# Editing a nanobody against a DUF5678 domain

The surface covered by this nanobody consisted of an exposed beta strand, the loops beside it and part of a neighboring helix. It belonged to a DUF5678 domain-containing protein from Planctomycetota. All structures and binding effects described here were computed, not measured, so however believable they seem, they remain predictions.

Target sequence: MDELLTTKEIEDRFAPDWVLIGEPQTDDEQRLLRGRVLFHSPDRDEVYRKAKELHLDRVAVRFLGTWPDDMALVL

Starting nanobody: QVQLVESGGGLVQPGGSLRLSCAASGSIVSLHNMGWYRQAPGEQRESVASMTTGGITNYADSVKGRFTISRDNAKNTVALQMNSLKPEDTAVYYCHAERLGPREVMMYWGQGTQVTVSS

Predicted complex (target, then binder):
Amino acid sequence: MDELLTTKEIEDRFAPDWVLIGEPQTDDEQRLLRGRVLFHSPDRDEVYRKAKELHLDRVAVRFLGTWPDDMALVL
Amino acid sequence: QVQLVESGGGLVQPGGSLRLSCAASGSIVSLHNMGWYRQAPGEQRESVASMTTGGITNYADSVKGRFTISRDNAKNTVALQMNSLKPEDTAVYYCHAERLGPREVMMYWGQGTQVTVSS
Repeated sequence: MDELLTTKEIEDRFAPDWVLIGEPQTDDEQRLLRGRVLFHSPDRDEVYRKAKELHLDRVAVRFLGTWPDDMALVL
Repeated sequence: QVQLVESGGGLVQPGGSLRLSCAASGSIVSLHNMGWYRQAPGEQRESVASMTTGGITNYADSVKGRFTISRDNAKNTVALQMNSLKPEDTAVYYCHAERLGPREVMMYWGQGTQVTVSS
């Protein structure tokens, strides 16, 4: 919780859940490099609800499972 | 990084109008689902208006017909035109942005601008 983790560390610990990531650090192409895992759940809606509830100025929500090519990320 | 700055809040009489603006830096607003939220003292933050990247808008029932969200890609801003304002519209109004990345959704909030509707 207090630790900034790389995306690989996050995937290793929390796959296949959806994760809410605070203090997200991105490269110039806006790819996520690391962040602090604030919440995780297999339920996408629960993670999105948590993201809006916390009122943080900047967060990322990421799916750590396999993503079918024809599935939209946005609800 | 992406930053959102709201402006246009203030004190207005019931029945009046205000136009809020949200300026984005560090990214292009048209790449984001944009929204306005508001929070009155002691209340939860609630969605007021939203616009998808494709321009599809949604409004809370309490503001339909009175509020309009719009996007100005040339100025890289999103605005909320608020007409026929009522005392119950008094709140801090927040700009919100969501950007779809390859594997994540990035979410951003502004610091908020106060709107007060009182005689």

Residues are numbered sequentially along each chain, without an antibody numbering scheme. At the start, the nanobody's CDR3 loop lay along the target strand, with Val105, Met107 and the adjoining framework residue Trp109 making backbone hydrogen bonds to target Val61, Val59 and Asp57, respectively. Each mutant was built from, and compared with, the best design so far, called the working design.

## 1. Met106 to His and Tyr108 to Leu

Both edits lay in CDR3, where Met106 rested against target Pro24, Thr26 and Ala60, and Tyr108 against target Arg58. The pair was predicted to diminish binding and was dropped. No reliable bound structure emerged. Histidine may have been too polar for methionine's patch, or leucine a poor substitute for the ring, but their effects could not be separated.

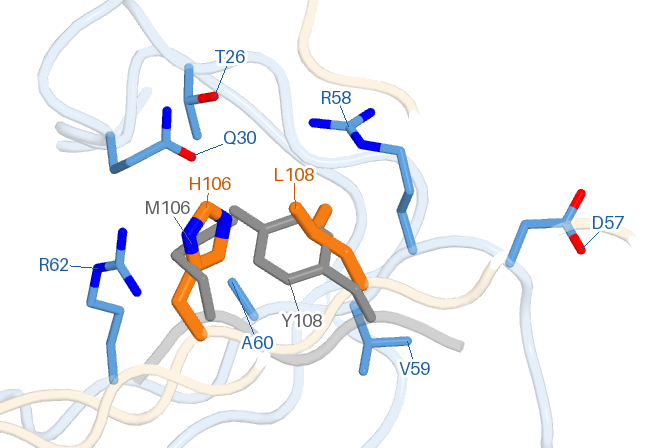
Met106 to His and Tyr108 to Leu near target Thr26, Arg58 and Ala60, with old side chains gray, new ones orange and target residues blue. Each close-up shows one of several predicted models, with close polar atoms joined by dashes; some don't hold up in repeat predictions, and the text doesn't count them.

## 2. Gly101 to Ala and Arg103 to Leu

In CDR3, Gly101 grazed target Leu73, while Arg103 hydrogen-bonded to the backbone of target Phe63 and leaned on target Arg62 despite their like charges. Predicted affinity fell, and the mutant was set aside. Its placement on the target was uncertain, so any benefit from removing that repulsion could not be seen.

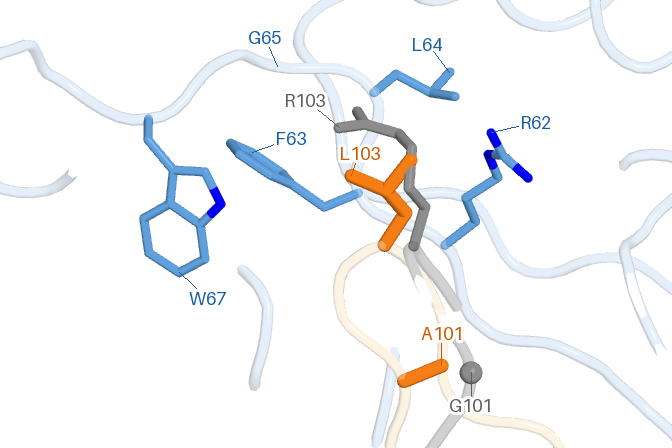
Gly101 to Ala and Arg103 to Leu near target Arg62, Phe63 and Trp67.

## 3. Glu104 to Val and Met106 to Trp

Glu104 in CDR3 formed a salt bridge with target Arg62, and Met106 covered the patch around target Pro24. This mutant was also predicted to diminish binding and was discarded. It had no dependable pose. Valine could not pair with arginine's charge, and tryptophan may have crowded the patch; either could have been responsible.

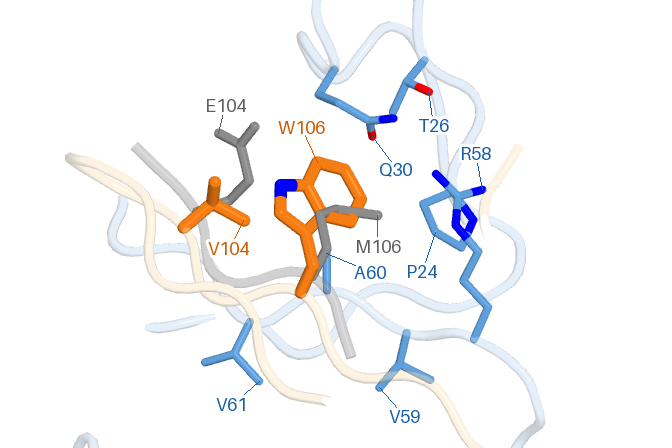
Glu104 to Val and Met106 to Trp near target Pro24, Thr26 and Ala60.

## 4. His96 to Tyr and Met107 to His

His96, at the base of CDR3, only brushed target Lys52, whereas Met107 nestled among target Tyr48, Ala51, Val59 and Val61. Predicted affinity rose, and both edits entered the working design.

His107 kept the backbone bond to target Val59, lay against that residue and target Tyr48, and added a hydrogen bond to the tyrosine. Tyr96 made no lasting contact, and framework Arg45 left target His55. A ring able both to pack and to hydrogen-bond plausibly suited this site, although neither edit was tested alone.

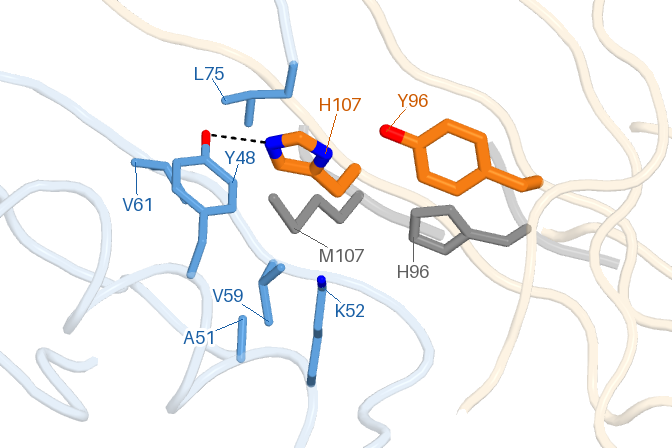
His96 to Tyr and Met107 to His near target Tyr48, Lys52 and Val59.

## 5. Glu104 to Asp and Val105 to Met

Glu104 now touched target Leu32 as well as pairing with target Arg62, and Val105 bonded through its backbone to target Val61. Predicted affinity fell sharply, leaving the working design unchanged. The complex could not be modelled with confidence. Aspartate kept the charge but may have lacked the reach, while the longer methionine may have disturbed the strand pairing.

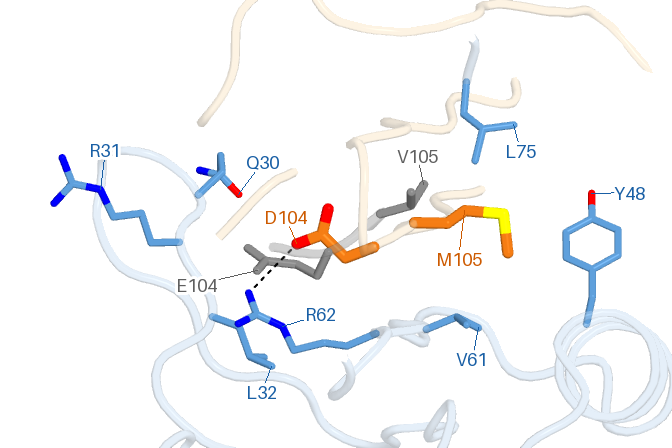
Glu104 to Asp and Val105 to Met near target Leu32, Val61 and Arg62.

## 6. Gly26 to Ser and Val105 to Ile

The backbone of Gly26, in CDR1, hydrogen-bonded to target Gln30, and that of Val105 to target Val61. Though chemically modest, these edits were predicted to diminish binding greatly and were rejected. No convincing pose remained. Both enlarged a residue whose backbone met the target, which may have strained the local fit.

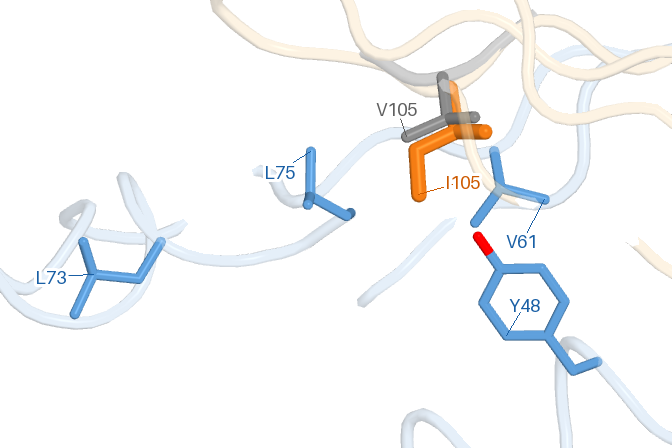
Val105 to Ile near target Tyr48, Val61 and Leu73.

## 7. Glu98 to Ile and Met106 to Leu

Glu98 in CDR3 had no persistent target contact by this stage, while Met106 lay on target Pro24 and Ala60. A steep fall in predicted affinity ruled the mutant out. With no trustworthy structure, the cause stayed open: branched leucine may have fitted less well than flexible methionine, or Glu98 may have supported the loop's shape.

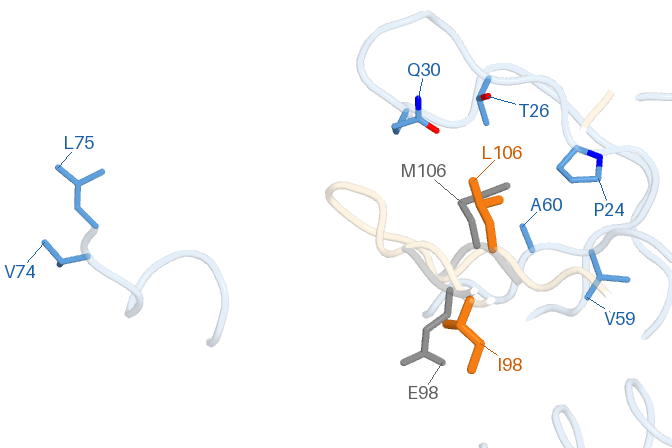
Glu98 to Ile and Met106 to Leu near target Pro24, Thr26 and Ala60.

## 8. Arg99 to Lys

Arg99 in CDR3 lay against target Gln30. Swapping one positive side chain for another was predicted to boost binding, and the working design took on Lys99.

Lysine touched the same glutamine, so its own contacts did not explain the gain. Elsewhere, Ser27 and His32 in CDR1 gained hydrogen bonds to target Gln30, and framework Arg45 returned to target His55, suggesting that the nanobody had settled a little differently.

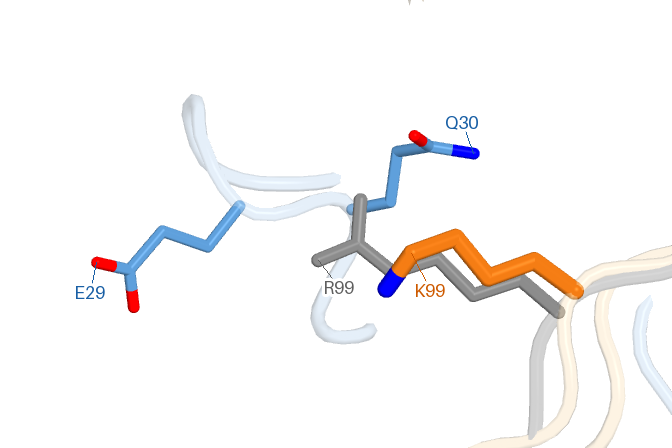
Arg99 to Lys beside target Glu29 and Gln30.

## 9. Lys99 to Arg and Tyr108 to Gly

Lys99 touched target Gln30, while Tyr108 hydrogen-bonded to that glutamine and rested on target Arg58. Predicted affinity dropped a long way, and neither edit was kept. The binding pose became uncertain. Since arginine at 99 had supported a bound structure before, losing the tyrosine ring was the likelier cause.

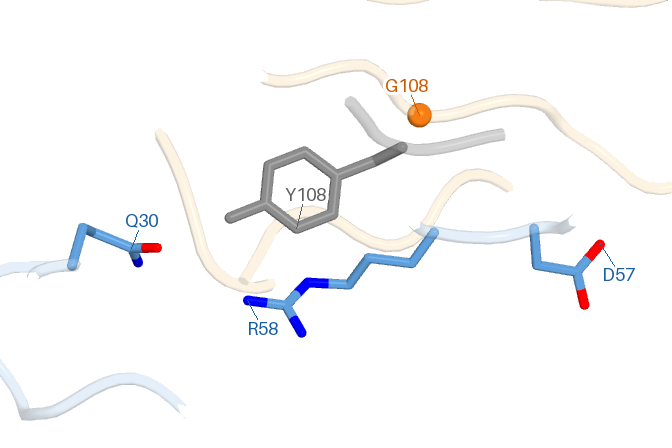
Tyr108 to Gly near target Gln30, Asp57 and Arg58.

## 10. Glu104 to His and Tyr108 to Thr

Glu104 held its salt bridge to target Arg62 and also contacted target Leu32, including a hydrogen bond to its backbone. Tyr108 spanned target Gln30 and Arg58. Together the edits were predicted to diminish binding severely, so the working design stood. No credible complex was obtained, perhaps because a charge pair and an aromatic contact were removed at once.

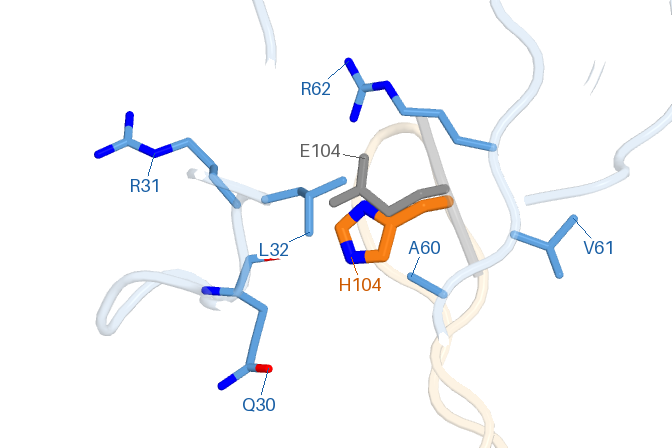
Glu104 to His near target Arg31, Leu32 and Arg62.

## 11. Arg103 to Gly

Arg103 still lay against the like-charged target Arg62, but now also formed a salt bridge with target Glu11. Predicted affinity fell steeply, and the edit was not adopted. The mutant had no well-defined pose. In this version of the loop, arginine's contacts may have outweighed the repulsion, or glycine may have allowed too much movement.

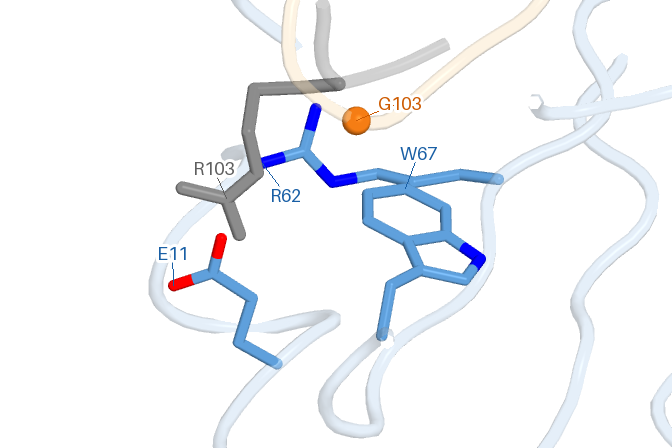
Arg103 to Gly near target Glu11, Arg62 and Trp67.

## 12. Val105 to Phe

The steady contact of Val105 remained its backbone bond to target Val61. Phenylalanine was predicted to diminish binding greatly, and valine stayed. The nanobody could not be placed reliably, suggesting too little room for a ring where the strands paired.

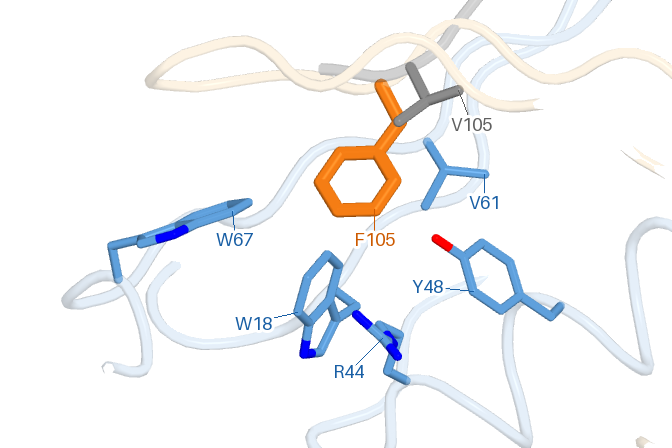
Val105 to Phe near target Trp18, Tyr48 and Val61.

## 13. Val105 to Glu

Here the same valine, paired with target Val61, gave way to a charged residue. Predicted affinity fell, so the working design again kept valine.

Glu105 preserved the backbone bond and even added a hydrogen bond to target Tyr48, so the contacts alone did not explain the loss. Glutamate favors strands less than valine does and is costly to shield from water, which may have outweighed the new bond.

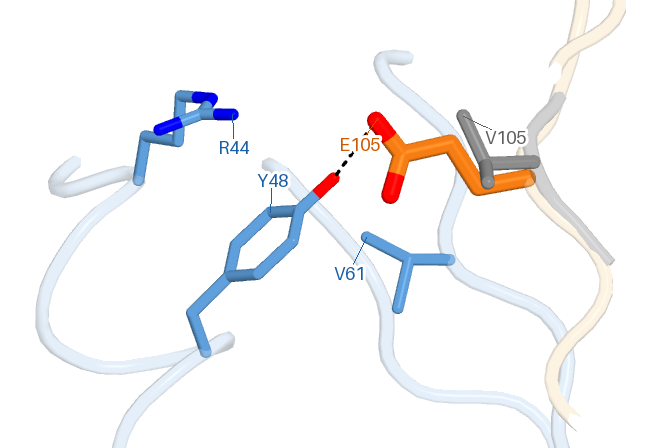
Val105 to Glu near target Arg44, Tyr48 and Val61.

## 14. Tyr108 to Thr

Tyr108 offered a hydrogen bond to target Gln30 and a flat face to target Arg58. On its own, this edit was predicted to diminish binding sharply, and it was discarded. No secure pose was found. Threonine retained a hydroxyl but probably lacked the ring's reach and surface, and this edit could by itself have accounted for mutant 10.

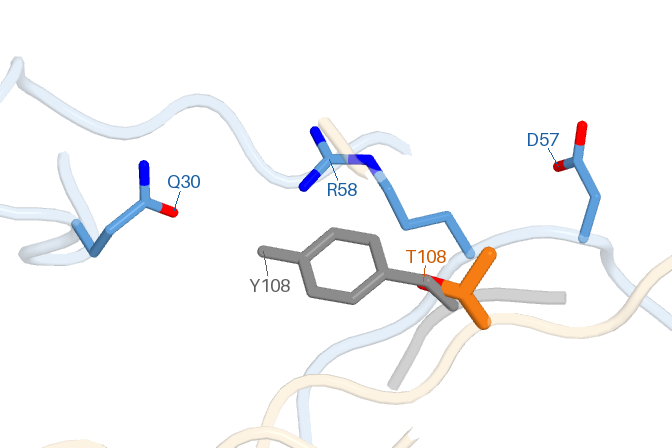
Tyr108 to Thr near target Gln30, Asp57 and Arg58.

## 15. Ile28 to Ser and Gly101 to His

Neither Ile28 in CDR1 nor Gly101 in CDR3 touched the target consistently. The mutant was predicted to boost binding and became the working design.

Ser28 made no steady contact either, but His101 hydrogen-bonded to the backbone of target Glu29 and Gln30 and lay against target Gln30 and Arg31. Met106 also reached target Gln30. Meanwhile, Arg103 left target Glu11 and Arg62 and bonded to the backbone of target Phe63 and Gly65. Histidine's hold on the target loop seemed the likelier source of the gain, though it was not isolated.

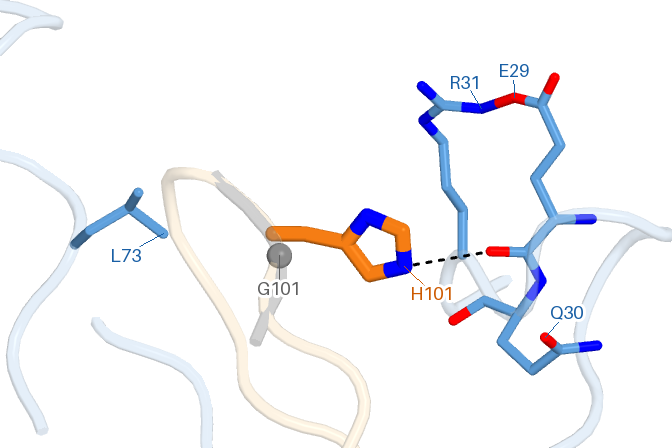
Gly101 to His beside target Glu29, Gln30 and Arg31.

## 16. Lys99 to Arg and Arg103 to Gly

Lys99 rested on target Gln30, while Arg103 paired its backbone with target Phe63 and hydrogen-bonded to the backbone of target Gly65. Predicted affinity rose, and both edits were carried forward.

Arg99 kept the packing and added hydrogen bonds to target Gln30 and the backbone of target Glu29. Gly103 retained the pairing with target Phe63. His101 let go of target Gln30, and Glu104 stopped packing on target Arg62 but kept the salt bridge. The contrast with mutant 11 suggested that context mattered: with His101 present and the bridge to target Glu11 already gone, the side chain at 103 may have become dispensable.

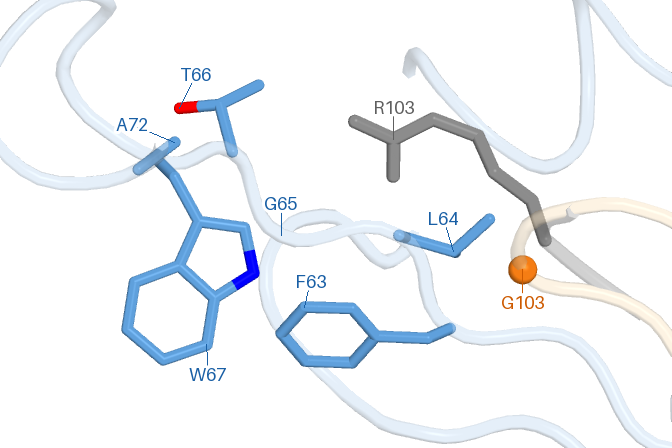
Arg103 to Gly near target Phe63, Gly65 and Trp67.

## The resulting design

Mutant 16 was the best overall, with a confidently modelled interface and much higher predicted affinity than the start. It differed from the starting nanobody by Ile28 to Ser, His96 to Tyr, Gly101 to His, Arg103 to Gly and Met107 to His.

Final nanobody: QVQLVESGGGLVQPGGSLRLSCAASGSSVSLHNMGWYRQAPGEQRESVASMTTGGITNYADSVKGRFTISRDNAKNTVALQMNSLKPEDTAVYYCYAERLHPGEVMHYWGQGTQVTVSS

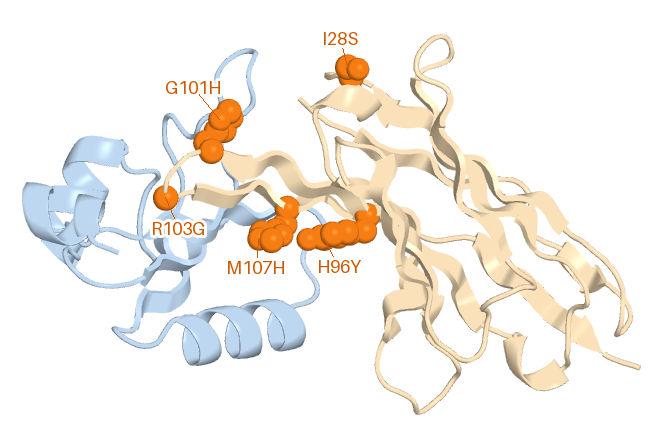
The whole final complex, with the target pale blue, the nanobody pale orange and side chains that differ from the start as orange spheres.

## What this target wants from a binder

The predictions favored a CDR3 running along the target strand, with the backbone of binder positions 103, 105, 107 and 109 bonded to target Phe63, Val61, Val59 and Asp57. The best-supported side chains were a compact valine at 105 and a tyrosine at 108, against target Arg58 and Gln30. On evidence from paired edits only, they also favored glutamate at 104 for target Arg62, flexible methionine at 106 over target Pro24 and Ala60, and histidine at 107 beside target Tyr48.

The target loop from Glu29 to Arg31 appeared to suit hydrogen-bonding side chains, such as the binder's Ser27, Arg99 and His101. The preference for arginine or lysine at 99, and for arginine or glycine at 103, depended on the surrounding design. The predictions argued against bulk or negative charge at 105 and small residues at 108, and, less firmly, against replacing Glu104 or Met106.